# Tuning a helical minibinder against HopPmaJ

A lone arginine is the only charged residue in this binding site on HopPmaJ, a type III effector from Gammaproteobacteria. The surrounding strands and loops are rich in alanine and proline, offering small nonpolar surfaces and backbone groups to a 94-residue minibinder. Every structure and binding effect described here is computed, and none has been tested experimentally.

Target sequence: MTQQIITPEQLVRALQQGPVDFNAVIQCIDHYYTFTPTAFRNGALANPAGSNNGSCKILAFAQLHGLTETATLNAFGDYYTQDVLQHPQAEDHQNIRNFMQQGWTGVQFAAPALTPKQG

Starting binder: SSPEAQRVIAELERLNQQYRAILRAGETDTREGMRRMAAIVADLRAAYPELKAIHQESPSRESNLVLGQVKVLADIMEEELARLARERGRRGLD

Here is the predicted structure of the unmutated complex.
Amino acid sequence: MTQQIITPEQLVRALQQGPVDFNAVIQCIDHYYTFTPTAFRNGALANPAGSNNGSCKILAFAQLHGLTETATLNAFGDYYTQDVLQHPQAEDHQNIRNFMQQGWTGVQFAAPALTPKQG
Amino acid sequence: SSPEAQRVIAELERLNQQYRAILRAGETDTREGMRRMAAIVADLRAAYPELKAIHQESPSRESNLVLGQVKVLADIMEEELARLARERGRRGLD
């Protein structure tokens, strides 16, 4: 059985159209990039290095590719569309909730978190 | 960037590597790890105005990027230290 890992170009296009399965997004990032846990700010939320690697990967990928805020949120899949959007008063998934409020203006990384893999 | 900027940038990269070594060792929530992180923050804060002055005299894309990275790293490490200190204080109040 062969399940193809979506390429970064395919992923970018899919994210512009709507939500993508979170595991597929992470698989793409992990396959095509070397990830280094990296400190980053997201609005009022400080993320020490290693504290939220899923959000770190997605926000770094989205920033690297110049994705809109909506396309970036789509990369969180059901965490965004169900856990966050259907429960606006919950306090889970703070990186998603903070990004919905502050967008790109609130995001700053302390170093590059993703480097394309060689060859 | 200028040779002066490159020297300061290299020092800031070494400080980043020291922080990452503390993280890899799992030592952040220890007295020694917290002291080492505080020393790194102090050095980042001391080097920031030096790089800023160099950048203002000889602007470059690299020095501008590193200024932002250093600021956010120092800010986050300082907040992390404050959080760790509060957590350890709460446990000592049991």

On binder helix 3, E79 forms a salt bridge with that arginine, target R41. Binder I76 and E80 lie against target P48, while Q69, V72 and L73 gather around target A110. From helix 1, R20 reaches target T36 and T38. All substitutions are in the binder, and each design is compared with its parent, the best design so far.

## 1. Y19L and Q69L

Combining Y19L with Q69L scores far below the parent. Y19 on helix 1 originally grazes target P48 and A49, and Q69 rests on target A110. The variant cannot be placed reliably on the target, so neither leucine can be singled out.

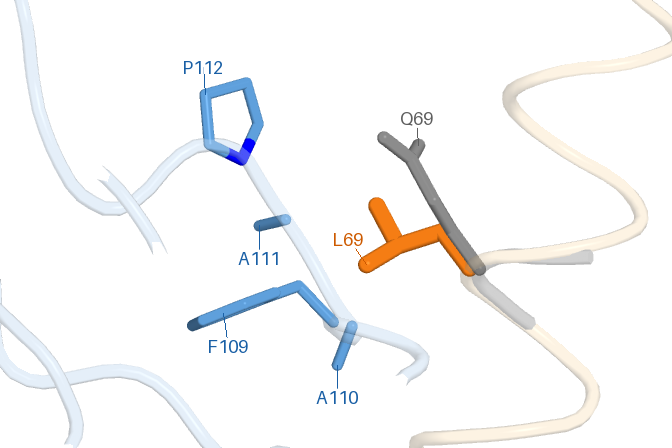
Q69L overlaid on the parent's pose near target F109 to P112, with the old side chain gray, the new one orange and target residues blue. Only one of the repeated predictions is pictured each time, with dashes for its possible hydrogen bonds; the text counts only contacts that most of the models share.

## 2. Y19R and R20V

With Y19R and R20V, predicted binding is much weaker. Valine cannot reproduce the hydrogen bond from R20 to target T38, and R19 brings a charge to a position facing nonpolar target P48 and A49. Either could matter, but no dependable complex emerges to distinguish them.

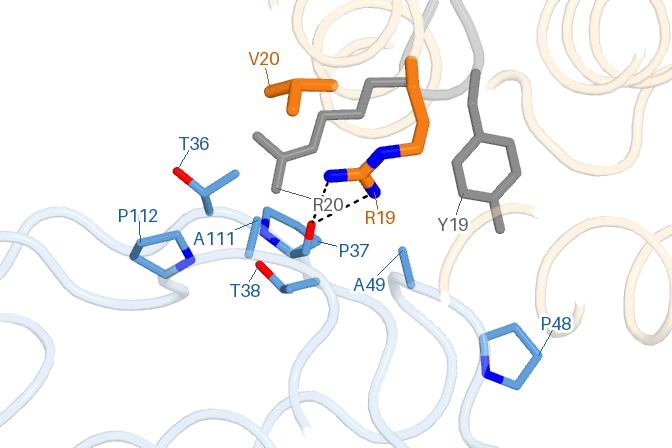
Y19R and R20V with target T36, T38, P48, A49 and P112.

## 3. L23V and V72T

The L23V and V72T design far outperforms the parent in silico. On helix 1, L23 only brushes target A49, whereas V23 settles against it. On helix 3, T72 keeps valine's contact with target Q108 but drops the one with A110.

The shorter V23 may let helix 1 seat better, and threonine offers valine's shape with a hydroxyl that could suit a polar neighbor. Their contributions are not separated, and both carry forward.

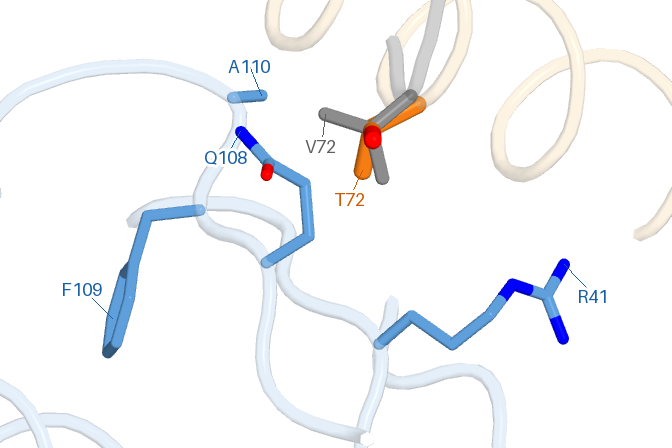
V72T beside target R41, Q108, F109 and A110.

## 4. Y19Q and V70I

Y19Q plus V70I is predicted to weaken binding. In the new parent, Y19 lies against target A49 and hydrogen-bonds to its backbone, while Q19 hardly reaches it. Binder position 70 makes no consistent target contact with either side chain, so losing the tyrosine is the likelier cause. The parent stays.

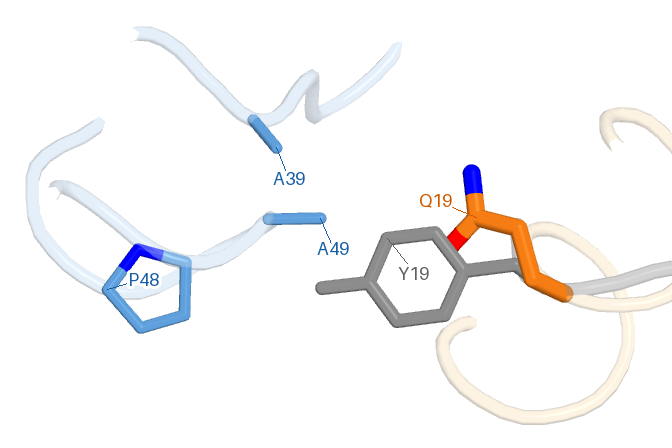
Y19Q near target A39, P48 and A49.

## 5. L73P and D75Q

Introducing L73P and D75Q makes the modelled interface deteriorate sharply. The parent's L73 contacts target A110 and D75 skims target R41, but the variant has no trustworthy placement. Proline lacks the backbone NH needed within a helix, so distortion of helix 3 is a plausible explanation.

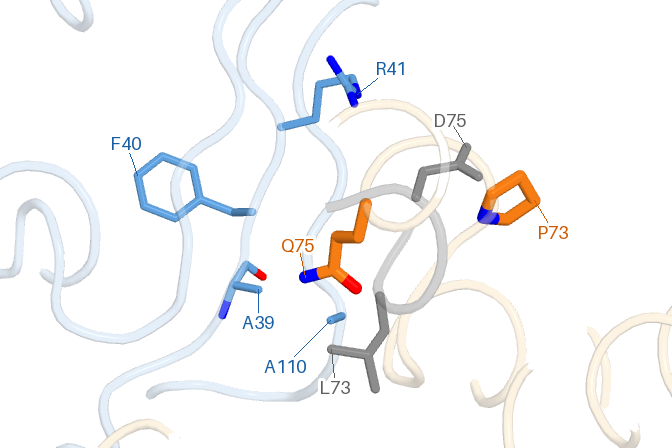
L73P and D75Q overlaid on the parent's pose, with target A39, F40, R41 and A110.

## 6. Y19K and E79Y

Y19K with E79Y underperforms by a wide margin in silico. The pair removes both the ring that sits on target A49 and the carboxylate that pairs with target R41. Disturbing both helices at once may be too costly, though the model is too uncertain to show new contacts.

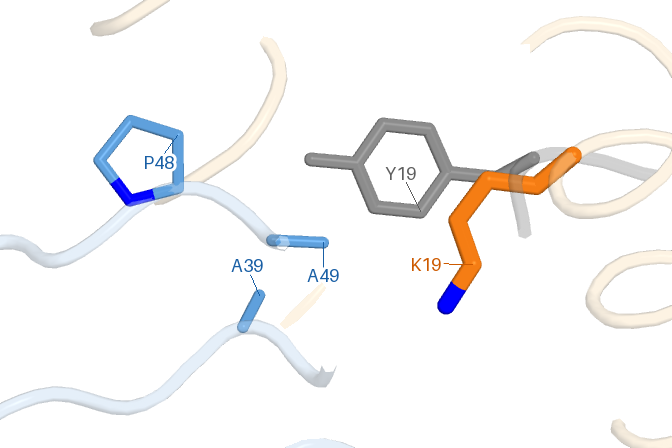
Y19K superimposed on the parent's pose near target A39, P48 and A49.

## 7. D75E and E79M

After D75E and E79M, the design scores far below the parent. The longer E75 turns a marginal contact with target R41 into a salt bridge, while M79 gives up that bridge and leans on target A46. Binder I76 also loses contact with R41. Apparently, supplying the arginine with an acidic partner is not enough, and the surrounding geometry matters too.

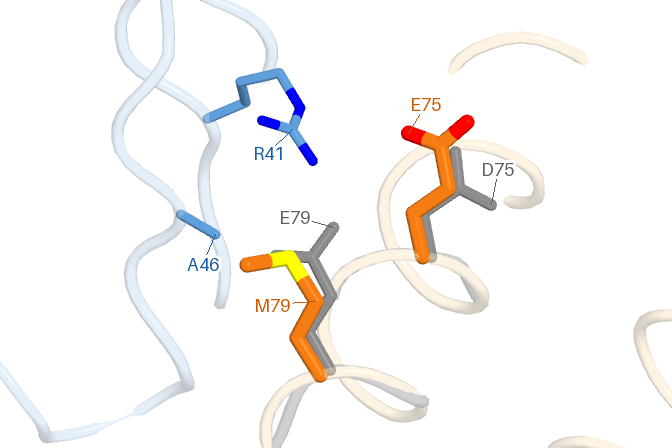
D75E and E79M beside target R41 and A46.

## 8. N16S and Q69R

Pairing N16S with Q69R gives weaker predicted binding. N16 on helix 1 hydrogen-bonds to the backbone of target A110, whereas the shorter serine only grazes A110 and A111. R69 retains target A110 and adds P112, but binder R20 loses its hydrogen bond to target T38. The extra packing seems not to make up for the lost polar contacts.

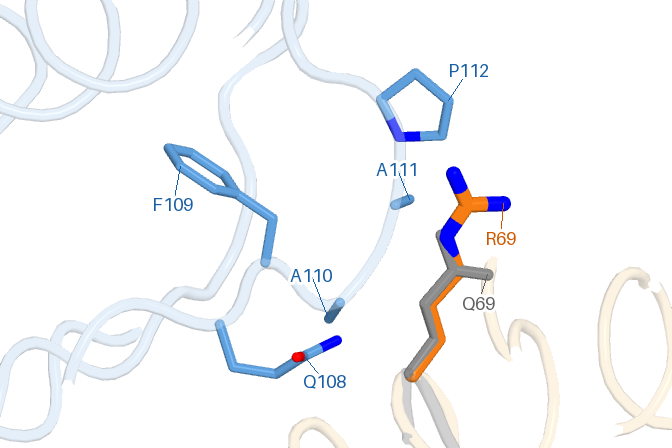
Q69R alongside target Q108 to P112.

## 9. L73R and E80D

L73R and E80D together are predicted to weaken binding greatly. In the parent, L73 meets target A110 and E80 meets target P48. A charged arginine probably suits the alanine poorly, and aspartate may fall short of the proline, but there is no reliable bound structure to check either idea.

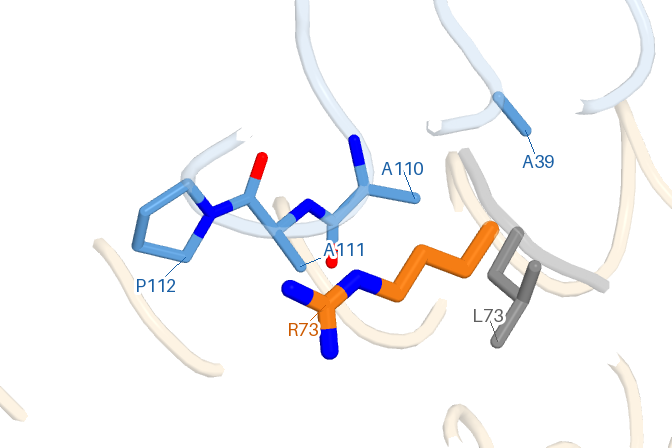
L73R overlaid on the parent's pose near target A39, A110, A111 and P112.

## 10. N16D and Q69A

With N16D and Q69A, the modelled interface deteriorates markedly. A69 still contacts target A110, but D16 loses asparagine's bond to that residue's backbone and merely brushes A111. Binder R20 also loses a hydrogen bond to the backbone of target P112. Aspartate lacks asparagine's donor group, which may explain part of the decline.

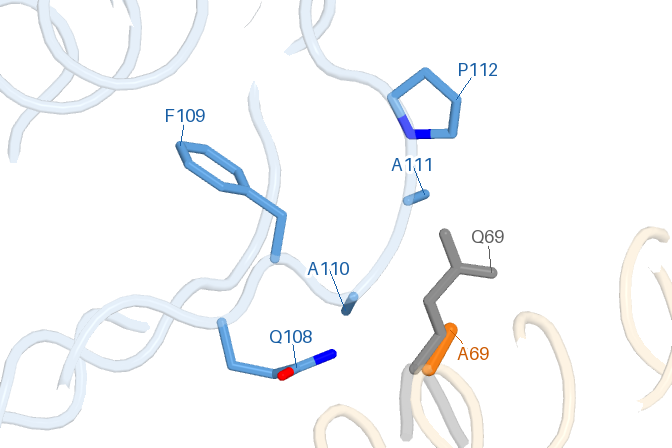
Q69A next to target Q108 to P112.

## 11. Y19D and Q69I

The combination of Y19D and Q69I scores far below the parent. A short, charged aspartate is an unlikely stand-in for tyrosine on target A49, and branched isoleucine may fit target A110 differently from flexible glutamine. Both are inferences, since the variant finds no convincing binding position.

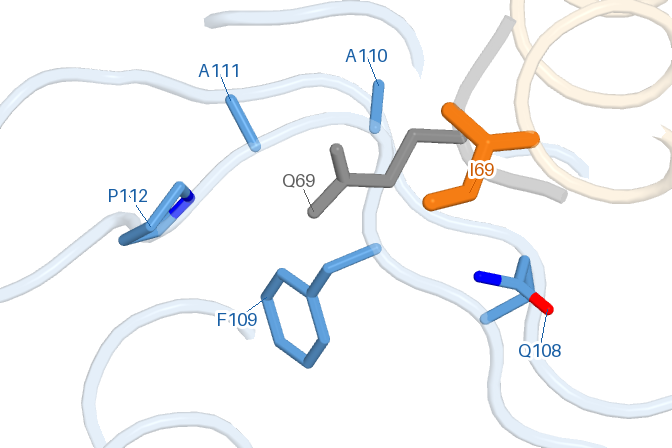
Q69I with target Q108 to P112.

## 12. T72V and L73W

T72V plus L73W leaves predicted binding much weaker. The first restores the starting valine beside target Q108, and the second puts a bulky indole where leucine meets target A110. Crowding is plausible, but the complex is too uncertain to show it, and losing threonine may also contribute.

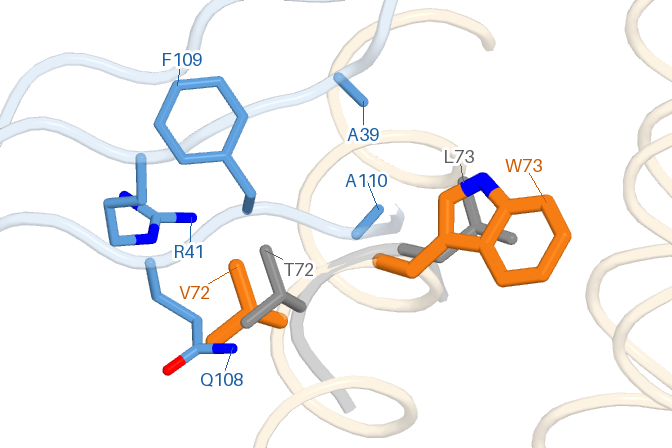
T72V and L73W superimposed on the parent's pose, with target A39, R41 and Q108 to A110.

## 13. V70I and I76V

V70I with I76V is predicted to strengthen binding. I76 contacts target A39, F40, R41 and P48, while the smaller V76 keeps A39 and P48 and exchanges the others for A46. Binder position 70 again has no persistent target contact.

A better fit for valine is the simplest reading, especially as V70I also appears in the lower-ranked design 4. An indirect benefit from I70 remains possible, and both substitutions enter the parent.

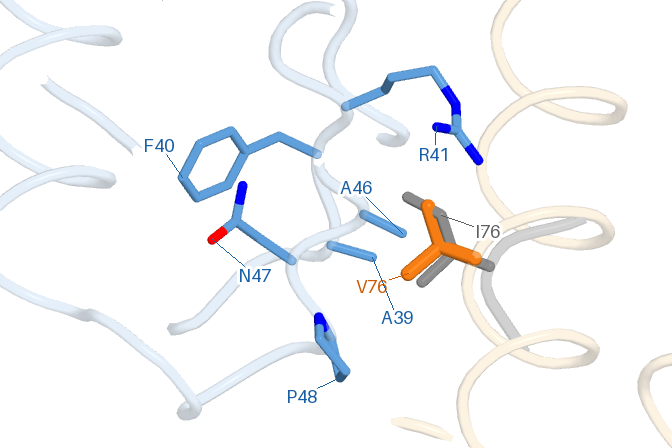
I76V among target A39, F40, R41, A46 and P48.

## 14. N16Y and Q69I

The N16Y and Q69I design underperforms heavily in silico. Both original residues engage target A110, N16 through a hydrogen bond to its backbone and Q69 through packing. Tyrosine may be too large for asparagine's role, though without a credible placement the cause stays open.

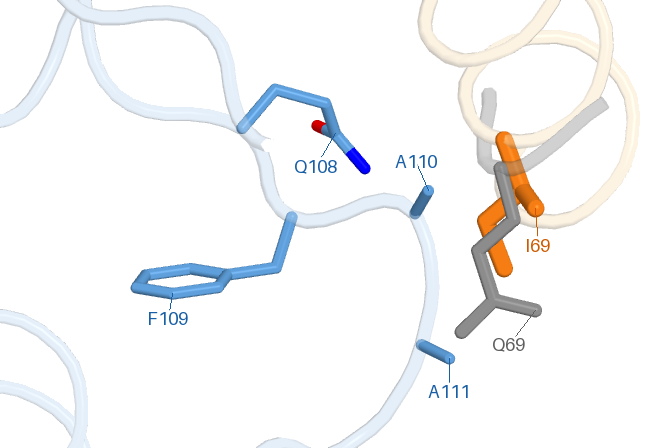
Q69I beside target Q108 to A111.

## 15. E79Q and E80Y

E79Q and E80Y leave predicted binding about the same. Q79 loses the salt bridge to target R41 and now only skims R41 and A46, while Y80 keeps the contact with target P48. Elsewhere, binder D75 picks up a bridge to R41, and T72 gains contact with target F40. These gains may offset the loss, although relocating the bridge is not sufficient in design 7. Neither substitution is kept.

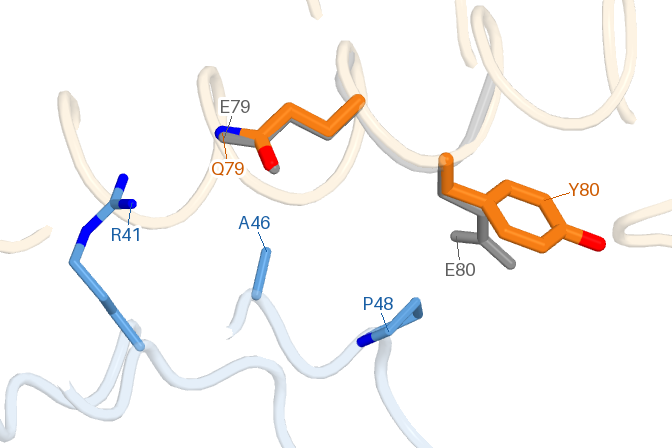
E79Q and E80Y with target R41, A46 and P48.

## 16. L12H and R20V

With L12H and R20V, the modelled interface improves. On helix 1, L12 has no regular target contact, but H12 hydrogen-bonds to the backbone of target A110, while binder N16 loses its own bond there. V20 stays against target T36 and gives up arginine's hydrogen bonds to T38 and the P112 backbone.

Histidine may be a better-placed partner for A110, but the contacts alone do not explain a net gain. R20V also appears in design 2, so its effect cannot be judged apart from its partner and parent. Both substitutions are kept.

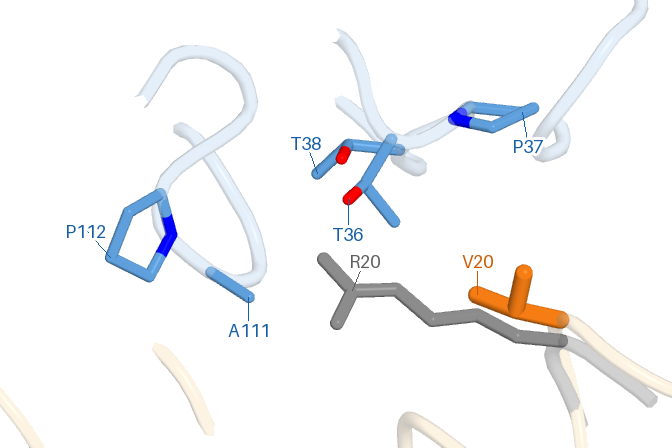
R20V near target T36, P37, T38, A111 and P112.

## What the predictions favor

Design 16 is the best overall, carrying L12H, R20V, L23V, V70I, V72T and I76V. It scores far above the start, and its interface is predicted with confidence.

Final binder: SSPEAQRVIAEHERLNQQYVAIVRAGETDTREGMRRMAAIVADLRAAYPELKAIHQESPSRESNLVLGQIKTLADVMEEELARLARERGRRGLD

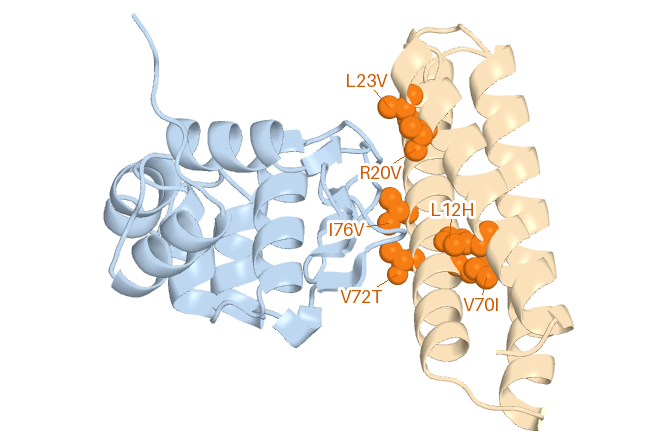
The final complex, with the target pale blue, the binder pale orange and side chains that differ from the start as orange spheres.

The predictions favor compact side chains against this alanine- and proline-rich surface. Binder V20 sits on target T36, V23 on A49, and V76 on A39, A46 and P48. Binder T72 lies along target Q108 to A110, with Q69 and L73 also covering A110.

Polar contacts are favored where they reach the target's backbone or its arginine. Binder Y19 bonds to the backbone of target A49, and H12 or N16 to that of A110. Target R41 pairs with binder E79, although D75 can take over in one setting. Either glutamate or tyrosine at binder position 80 can rest on target P48.

The models disfavor designs that replace Y19 or Q69, exchange N16 while it holds the backbone bond, put proline, arginine or tryptophan at 73, or put methionine or tyrosine at 79. Because every substitution is tested in a pair, these preferences are inferred from combinations.